# Reading an antibody interface on a STAS/SEC14 protein, edit by edit

The starting design is an antibody Fv whose loops lie across the helices of a STAS/SEC14 domain-containing protein from Bacillota and reach an adjoining loop.

Target: MLNRKSPGGSMFPYYYKGGEIHCLKFGSMYQRYDDFLKVMIAEEEFIRSTHKQLRVWVDFYKTDLKQEGLVVFVDFLLRIQEQLVKLSIVGLSFSNVYRCKKLLKKAGITLPVQFFKDPEDAKTWLVHERA

Starting design: VH: QVQLVQSGAEVKKPGASVKVSCKASGYINPMDPIHWVRQAPGQGLEWMGRIYLGADYAKYAPRLQDRVTMTRDTSTSTVYMELSSLRSEDTAVYYCARDDRSLPMGYWGQGTTVTVSS VL: DVVMTQSPLSLPVTLGQPASISCKSSQSLLYDFGINFLHWFQQRPGQSPRRLIYKASRRDSGVPDRFSGSGSGTDFTLKISRVEAEDVGVYYCMQDFYDPLTFGQGTRLEIK

Computed backbone of the complex, before any changes:
Amino acid sequence: MLNRKSPGGSMFPYYYKGGEIHCLKFGSMYQRYDDFLKVMIAEEEFIRSTHKQLRVWVDFYKTDLKQEGLVVFVDFLLRIQEQLVKLSIVGLSFSNVYRCKKLLKKAGITLPVQFFKDPEDAKTWLVHERA
Amino acid sequence: QVQLVQSGAEVKKPGASVKVSCKASGYINPMDPIHWVRQAPGQGLEWMGRIYLGADYAKYAPRLQDRVTMTRDTSTSTVYMELSSLRSEDTAVYYCARDDRSLPMGYWGQGTTVTVSS
Amino acid sequence: DVVMTQSPLSLPVTLGQPASISCKSSQSLLYDFGINFLHWFQQRPGQSPRRLIYKASRRDSGVPDRFSGSGSGTDFTLKISRVEAEDVGVYYCMQDFYDPLTFGQGTRLEIK
Repeated sequence: MLNRKSPGGSMFPYYYKGGEIHCLKFGSMYQRYDDFLKVMIAEEEFIRSTHKQLRVWVDFYKTDLKQEGLVVFVDFLLRIQEQLVKLSIVGLSFSNVYRCKKLLKKAGITLPVQFFKDPEDAKTWLVHERA
Repeated sequence: QVQLVQSGAEVKKPGASVKVSCKASGYINPMDPIHWVRQAPGQGLEWMGRIYLGADYAKYAPRLQDRVTMTRDTSTSTVYMELSSLRSEDTAVYYCARDDRSLPMGYWGQGTTVTVSS
Repeated sequence: DVVMTQSPLSLPVTLGQPASISCKSSQSLLYDFGINFLHWFQQRPGQSPRRLIYKASRRDSGVPDRFSGSGSGTDFTLKISRVEAEDVGVYYCMQDFYDPLTFGQGTRLEIK
């Protein structure tokens, strides 16, 4: 099983500049909160089934998260953080980046998390070796 | 503070179906799965599957997947387990158990006895 | 399916003496960073199961410190340093690394 799609539509496995990464496609959900929960639960189940530690980037492009959506997303990260090596995030507004950073700190997330505007920068950062 | 309350005991004939309910109260995270686990008399524990309140998503143990269906009612915070084509070996206590922030089965219902006899 | 094998299946113990229960999995339950997806449950007579130990070695809230868990990969142990009358019951190991989730056969602890 070399090529398959995750529930959110990402090819798995996927290699970028020689490193394996996974994309959480949480974009294009606009304000459809129930669709967001559904895909997030399915991706959590998928990540568990891989039995791997993963370098992950999240795409929120065209998904309008409110505070409640960010809270649920941070809870999701808490549940899976032991399977994540690094996480990069794209597609959040400046205000949502600020809110997300505050929620991550409050939750005590120890996983490396970085925010980018450009998906290529987000993917490049994931494959750098962690010191 | 979190409680899981299950429906009452059932007596069924072979070939029938049974539907057991599990109502969650207290804080409910829609991302924490609720499992169903059964225990035949004098026997160990068998995982049957899990379901989420946050999405219509369930995963079943392969041994049971053709006979078990799990559903939810989000308005009452209740999940259901239905087992069809009952056999005498399905006689058991059926438990629901909910994860506690990704730690498995931190909260357990009181159990529901299902007896299948002819 | 991952097979979880407990030994002994029956464990008579004198009050105040230690008890030790072994659990072996047919596949490794170890993630990187030393995290094992192995958990221990206690079922007292006539009661629902109760989680005692999670992630091999972490005591759940309200569990007395005479209970401890250890092991890694495929070999795990639950120890009770001094058995008390309230410890009578059946002890199960369980893994949640692979689906389907699977339990050991159970170890019945009795006071002799």

Numbering is sequential along each chain. Antibody residues are marked heavy or light, and all others are the target's.

Heavy M31 rests against target M40, I41, V72, F76 and R79, while heavy R50, Y52 and Y57 gather around E45. The light chain covers H51, Q53, E82 and Q83. Every structure and every change in binding described here is a computed estimate rather than a measurement.

## Light K55R

Light K55, in CDR-L2, forms a salt bridge with target E82. What is the expected affinity change with arginine here?

A large decrease. The variant has no reliable pose. Since arginine keeps the positive charge, the side chain's size or shape may matter.

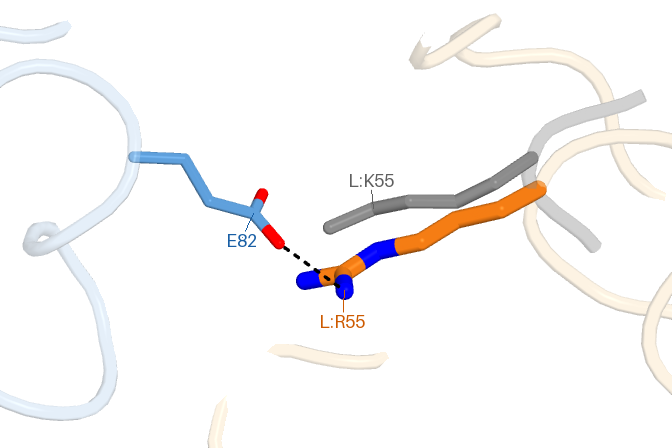
Light K55R beside target E82, with the old side chain gray, the new one orange and the target blue. Each close-up shows one of several predicted models, with close polar atoms joined by dashes; some don't hold up in repeat predictions, and the text doesn't count them.

## Light K55M

Methionine offers an uncharged chain of similar length in place of the lysine that pairs with E82. Does it enhance binding?

No, predicted binding falls sharply, and the pose is uncertain. Losing the salt bridge may contribute, though the arginine result suggests that charge alone is not enough.

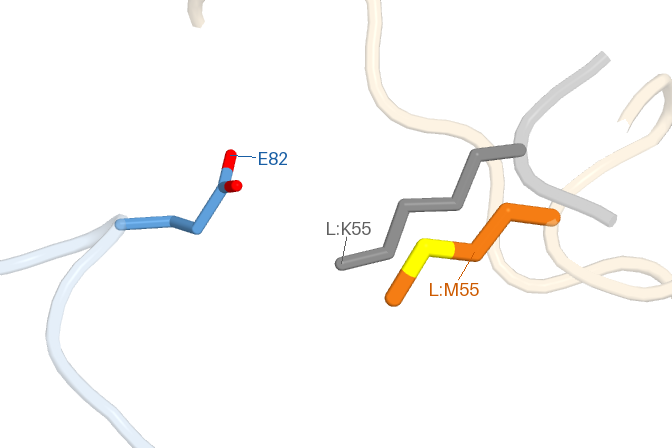
Light K55M beside target E82.

## Heavy S102E / light D99Y

Heavy S102, in CDR-H3, lies against R79, and light D99, in CDR-L3, sits near the similarly charged E45. Could these edits cost the binder some of its grip?

Yes, the modelled grip loosens greatly. Adding an acid near arginine and removing one near glutamate both look sensible, but no dependable structure emerges to explain the loss.

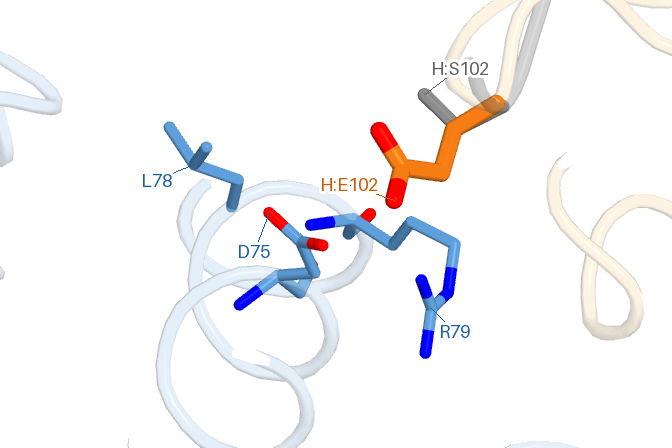
Heavy S102E laid onto the earlier pose, with target D75, L78 and R79.

## Heavy M31F / light D32L

Heavy M31, in CDR-H1, meets the hydrophobic patch around I41 and F76, while light D32, in CDR-L1, touches Q53. How is affinity expected to change?

It drops steeply, with no clear binding position. A rigid ring may fit the patch less well than flexible methionine, or leucine may be a poor neighbour for polar Q53.

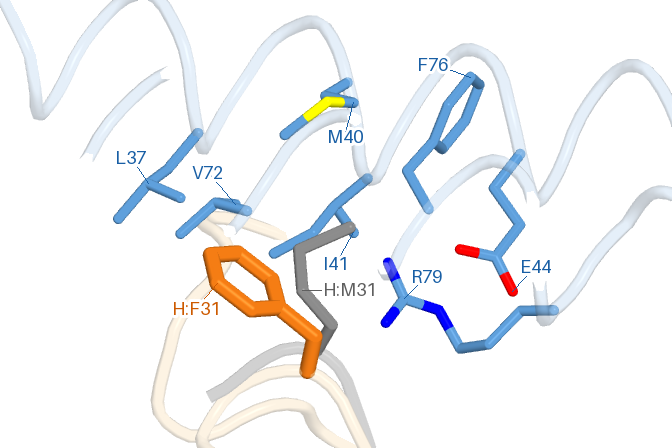
Heavy M31F laid onto the earlier pose, among target M40, I41, V72 and F76.

## Heavy N29E / heavy M31I / heavy A55W

Heavy N29 grazes D75 and R79, heavy M31 occupies the hydrophobic patch, and heavy A55, in CDR-H2, touches K38. Does this variant bind better?

No, it is predicted to bind far worse, and its contacts are unresolved. Repulsion between glutamate and D75, isoleucine's branching and tryptophan's bulk are all possible causes.

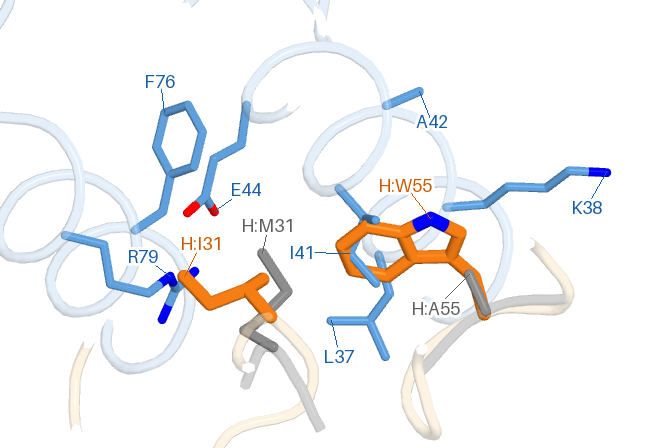
Heavy M31I and A55W laid onto the earlier pose, near target K38, I41 and F76.

## Heavy Y52A / light F97Y

Heavy Y52, in CDR-H2, lies on I41 and hydrogen-bonds to E45. Light F97, in CDR-L3, meets H51 through packing and a backbone hydrogen bond. Could replacing them weaken the hold?

Yes, the computed hold is much weaker, with no settled pose. Alanine has neither tyrosine's ring nor its hydroxyl, a plausible cost, but the two edits cannot be separated.

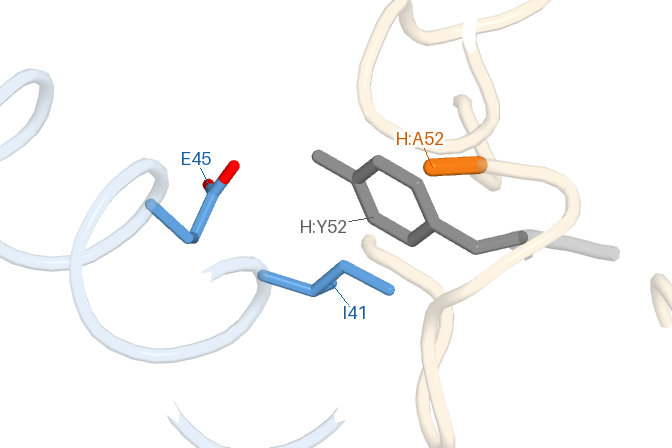
Heavy Y52A with target I41 and E45.

## Heavy P30M / light F97L / light Y98H

Heavy P30 only brushes I41, while light F97 and Y98 both rest against H51. What affinity change should we expect?

A large predicted decrease. The antibody cannot be placed with confidence. Removing proline may loosen CDR-H1, and the smaller light-chain residues may cover H51 less well.

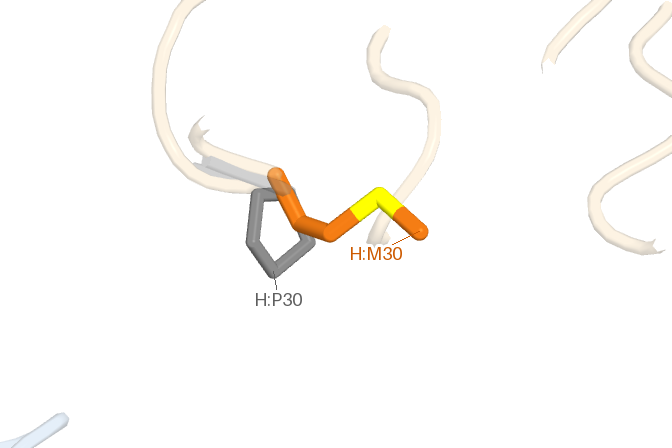
Heavy P30M laid onto the earlier pose, with no target residue close enough to draw.

## Heavy S102A / light F33K

Heavy S102 contacts R79, and light F33, in CDR-L1, leans on Q53. Do alanine and lysine enhance binding?

Yes, predicted binding improves, making this the best design so far. Heavy A102 still meets R79, while light K33 has no lasting target contact. Light D32 gains a hydrogen bond to Q53, and light F97 loses its backbone bond to H51. The serine hydroxyl and phenyl ring seem dispensable, though either edit could account for the gain.

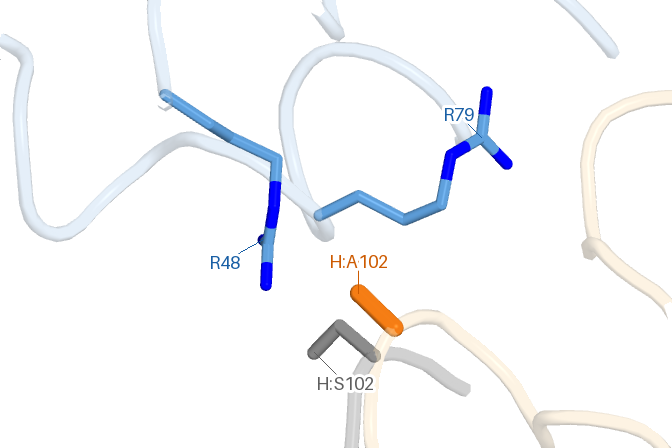
Heavy S102A with target R48 and R79.

## Light I35M

In that new background, light I35 of CDR-L1 presses against E82. Could methionine cost some grip?

No, the modelled grip tightens, and the edit is carried forward. Light M35 only skims E82, while light D99 gains a salt bridge to R48. Light D32 lets go of Q53, and light Y31 loses a hydrogen bond to the K52 backbone. An unbranched side chain may let the loops resettle, but the local contact does not explain the improvement.

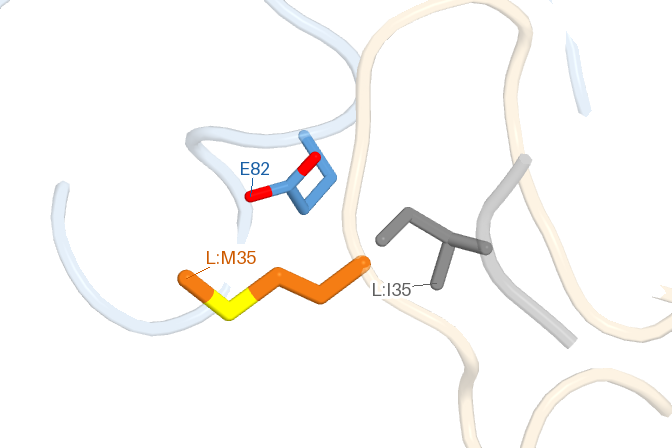
Light I35M beside target E82.

## Heavy Y57W

Heavy Y57, in CDR-H2, lies against E45. What is the expected effect of tryptophan on affinity?

A large decrease, leaving no trustworthy pose. The wider ring may crowd the antibody side chains gathered around E45.

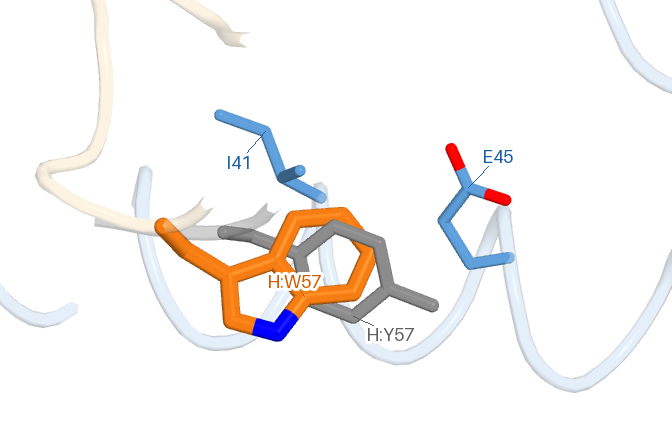
Heavy Y57W with target I41 and E45.

## Heavy A55D / light F37V / light Y98S

In the best design so far, heavy A55 touches K38 and I41, light F37 touches E82, and light Y98 touches H51. Does this combination strengthen binding?

No, computed binding is much reduced, and the arrangement is unclear. Aspartate could pair with K38, but it would also bring charge near hydrophobic I41. Losing two aromatic rings may also cost packing.

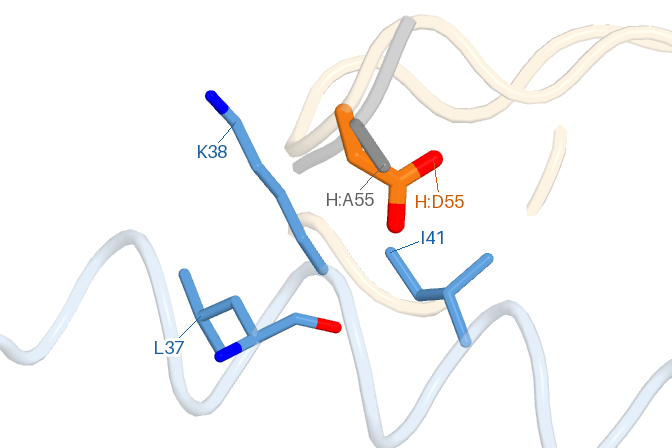
Heavy A55D laid onto the earlier pose, with target L37, K38 and I41.

## Heavy P33L / light Y31N / light D96E

Heavy P33 rests on R79, and light D96 just reaches R48. Light Y31 spans H51, Q53, E82 and Q83, hydrogen-bonding to the last. Could these edits loosen the grip?

Yes, the predicted grip is far looser. Asparagine probably cannot cover the same surface as tyrosine, but without a firm pose the other edits remain suspects too.

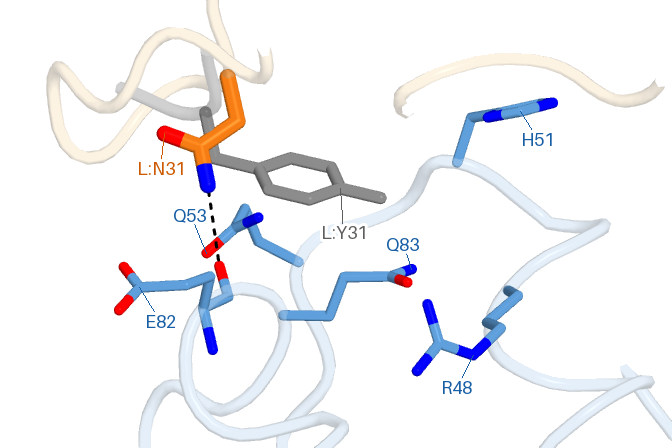
Light Y31N with target H51, Q53, E82 and Q83.

## Heavy N29Q / heavy Y52D

Heavy N29 now hydrogen-bonds to D75, and heavy Y52 still engages I41 and E45. Which way is affinity expected to move?

Far downward. No convincing complex emerges, but aspartate would face the negative E45. Both variants that remove the heavy Y52 ring fare badly, which hints at its value, although neither isolates it.

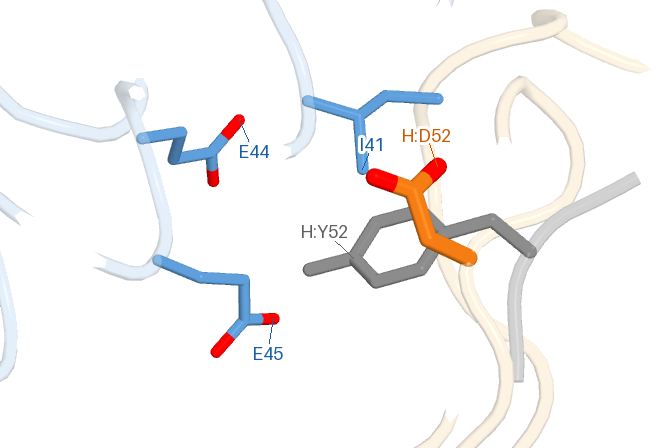
Heavy Y52D laid onto the earlier pose, with target I41, E44 and E45.

## Heavy D99Y / light D99N

Heavy D99, in CDR-H3, forms a salt bridge with R79. Light D99 forms one with R48 while sitting close to E45. Does neutralizing both enhance binding?

No, modelled binding declines steeply, and the new contacts cannot be read reliably. Giving up the salt bridges probably outweighs any relief from repulsion by E45.

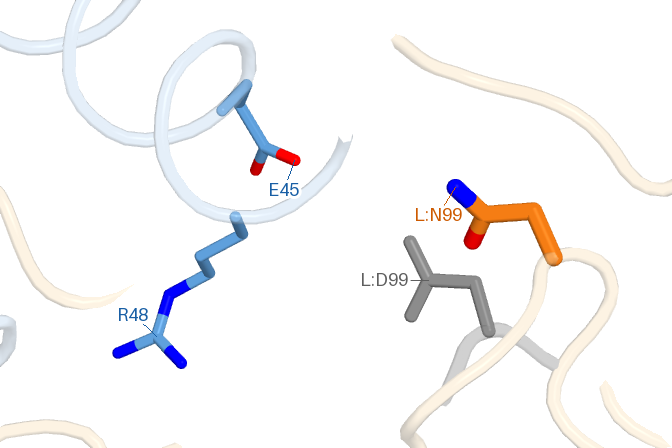
Light D99N with target E45 and R48.

## Heavy M31S / heavy A102F / light Y31H

Heavy M31 contacts L37, M40, I41, V72 and F76. Heavy A102 meets L78 and R79, and light Y31 stretches between H51 and Q83. Could this variant lose some of its hold?

Yes, it is predicted to lose a great deal. Heavy S31 hydrogen-bonds to R79 but retains only I41 from the patch, and heavy F102 reaches no new partner. Light H31 bonds to Q53 and the E82 backbone but leaves H51. Light F37 also parts from E82, and light D99 loses its bridge to R48. The new hydrogen bonds apparently do not repay what is lost, notably the hydrophobic packing.

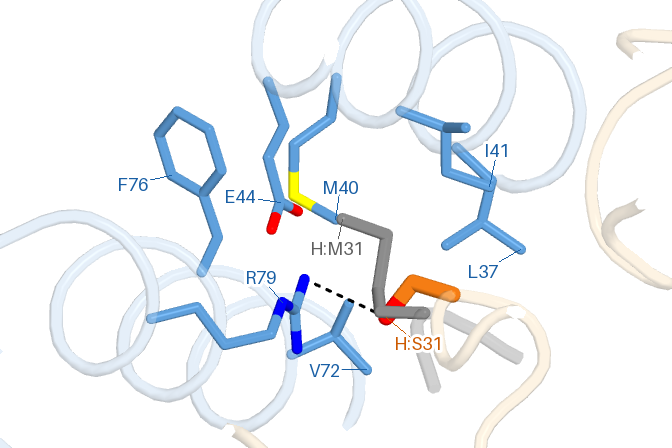
Heavy M31S with target L37, M40, I41, V72, F76 and R79.

## Light D96W

Light D96, in CDR-L3, makes only glancing contact with R48. What affinity change is expected from tryptophan?

A large decrease, despite added contacts. Light W96 lies against R48 and makes a backbone hydrogen bond to it, while light Y31 gains bonds to the H51 and K52 backbone. Light D99 loses its salt bridge to R48. Replacing an acid with a bulky ring near that arginine may be costly, but the contacts alone do not settle it.

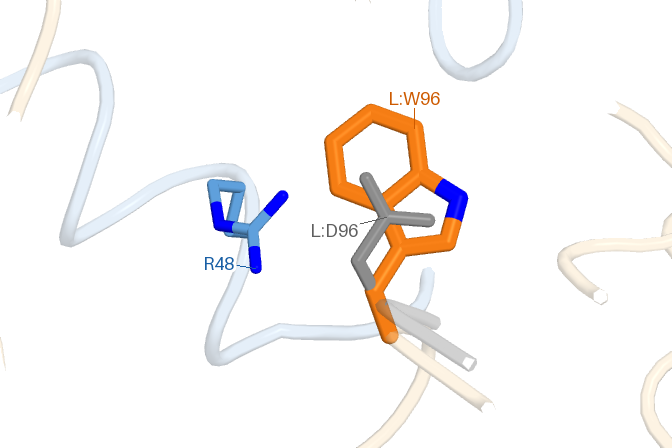
Light D96W beside target R48.

## Heavy N29S / light Y31F / light F37Y

Heavy N29 hydrogen-bonds to D75, light Y31 bonds to Q83 while covering H51, Q53 and E82, and light F37 rests on E82. Do these edits enhance binding?

Yes, predicted binding improves, and all three are kept. Heavy S29 preserves the bond to D75, which heavy Y27 and M31 now also engage, and heavy Y57 regains I41. Light F31 lies against H51, K52, Q53 and Q83 without a hydrogen bond, while light Y37 scarcely reaches E82. Heavy A102 leaves L78, and light D99 loses its bridge to R48. Closer engagement of D75 may outweigh these losses, though no single edit can be credited.

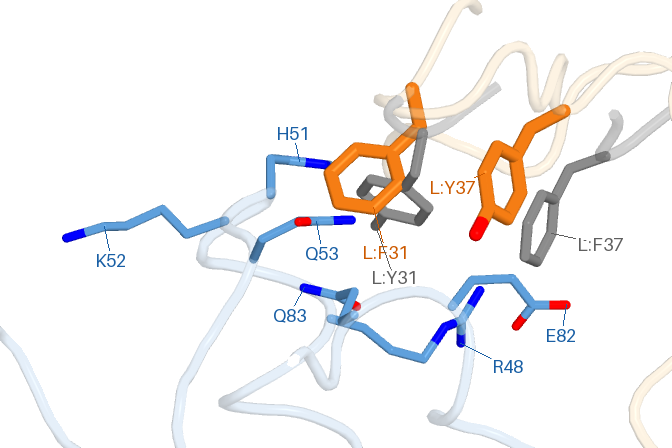
Light Y31F and F37Y with target H51, K52, Q53, E82 and Q83.

## What this target wants from a binder

The best design overall carries heavy N29S/S102A and light Y31F/F33K/I35M/F37Y. It has a confidently modelled interface and is predicted to bind far better than the start.

Final design: VH: QVQLVQSGAEVKKPGASVKVSCKASGYISPMDPIHWVRQAPGQGLEWMGRIYLGADYAKYAPRLQDRVTMTRDTSTSTVYMELSSLRSEDTAVYYCARDDRALPMGYWGQGTTVTVSS VL: DVVMTQSPLSLPVTLGQPASISCKSSQSLLFDKGMNYLHWFQQRPGQSPRRLIYKASRRDSGVPDRFSGSGSGTDFTLKISRVEAEDVGVYYCMQDFYDPLTFGQGTRLEIK

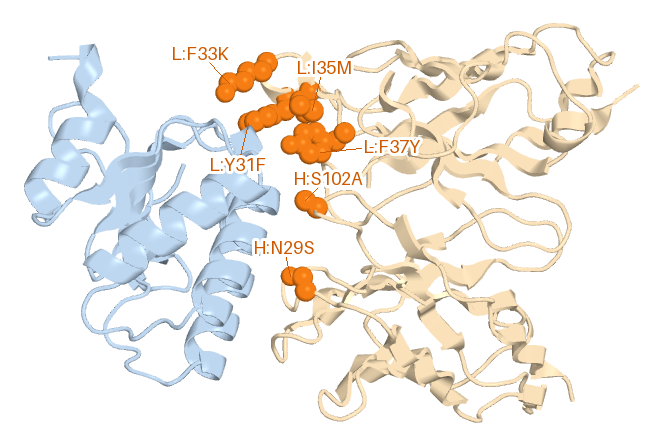
The whole final complex, with the target pale blue, the binder pale orange and side chains that differ from the start as orange spheres.

The predictions favor a flexible hydrophobic side chain, methionine, at heavy 31 against M40, I41, V72 and F76. Polar partners surround it: heavy Y27 and S29 hydrogen-bond to D75, and heavy D32 and D99 pair with R79. Target E45 is met by the positive heavy R50 and K59 and by the tyrosines at heavy 52 and 57, which also cover I41.

On the light chain, they favor phenylalanine or tyrosine rings at 31, 97 and 98 around H51, and methionine over isoleucine at 35 beside E82. Lysine fares best of the residues tried at light 55, although its salt bridge is not among the final contacts.

The predictions disfavor tryptophan at heavy 57 or light 96. Less certainly, because those edits come in groups, they also disfavor bulky or acidic replacements for the alanines at heavy 55 and 102, replacing heavy M31, and trimming the aromatic rings that face E45 and H51.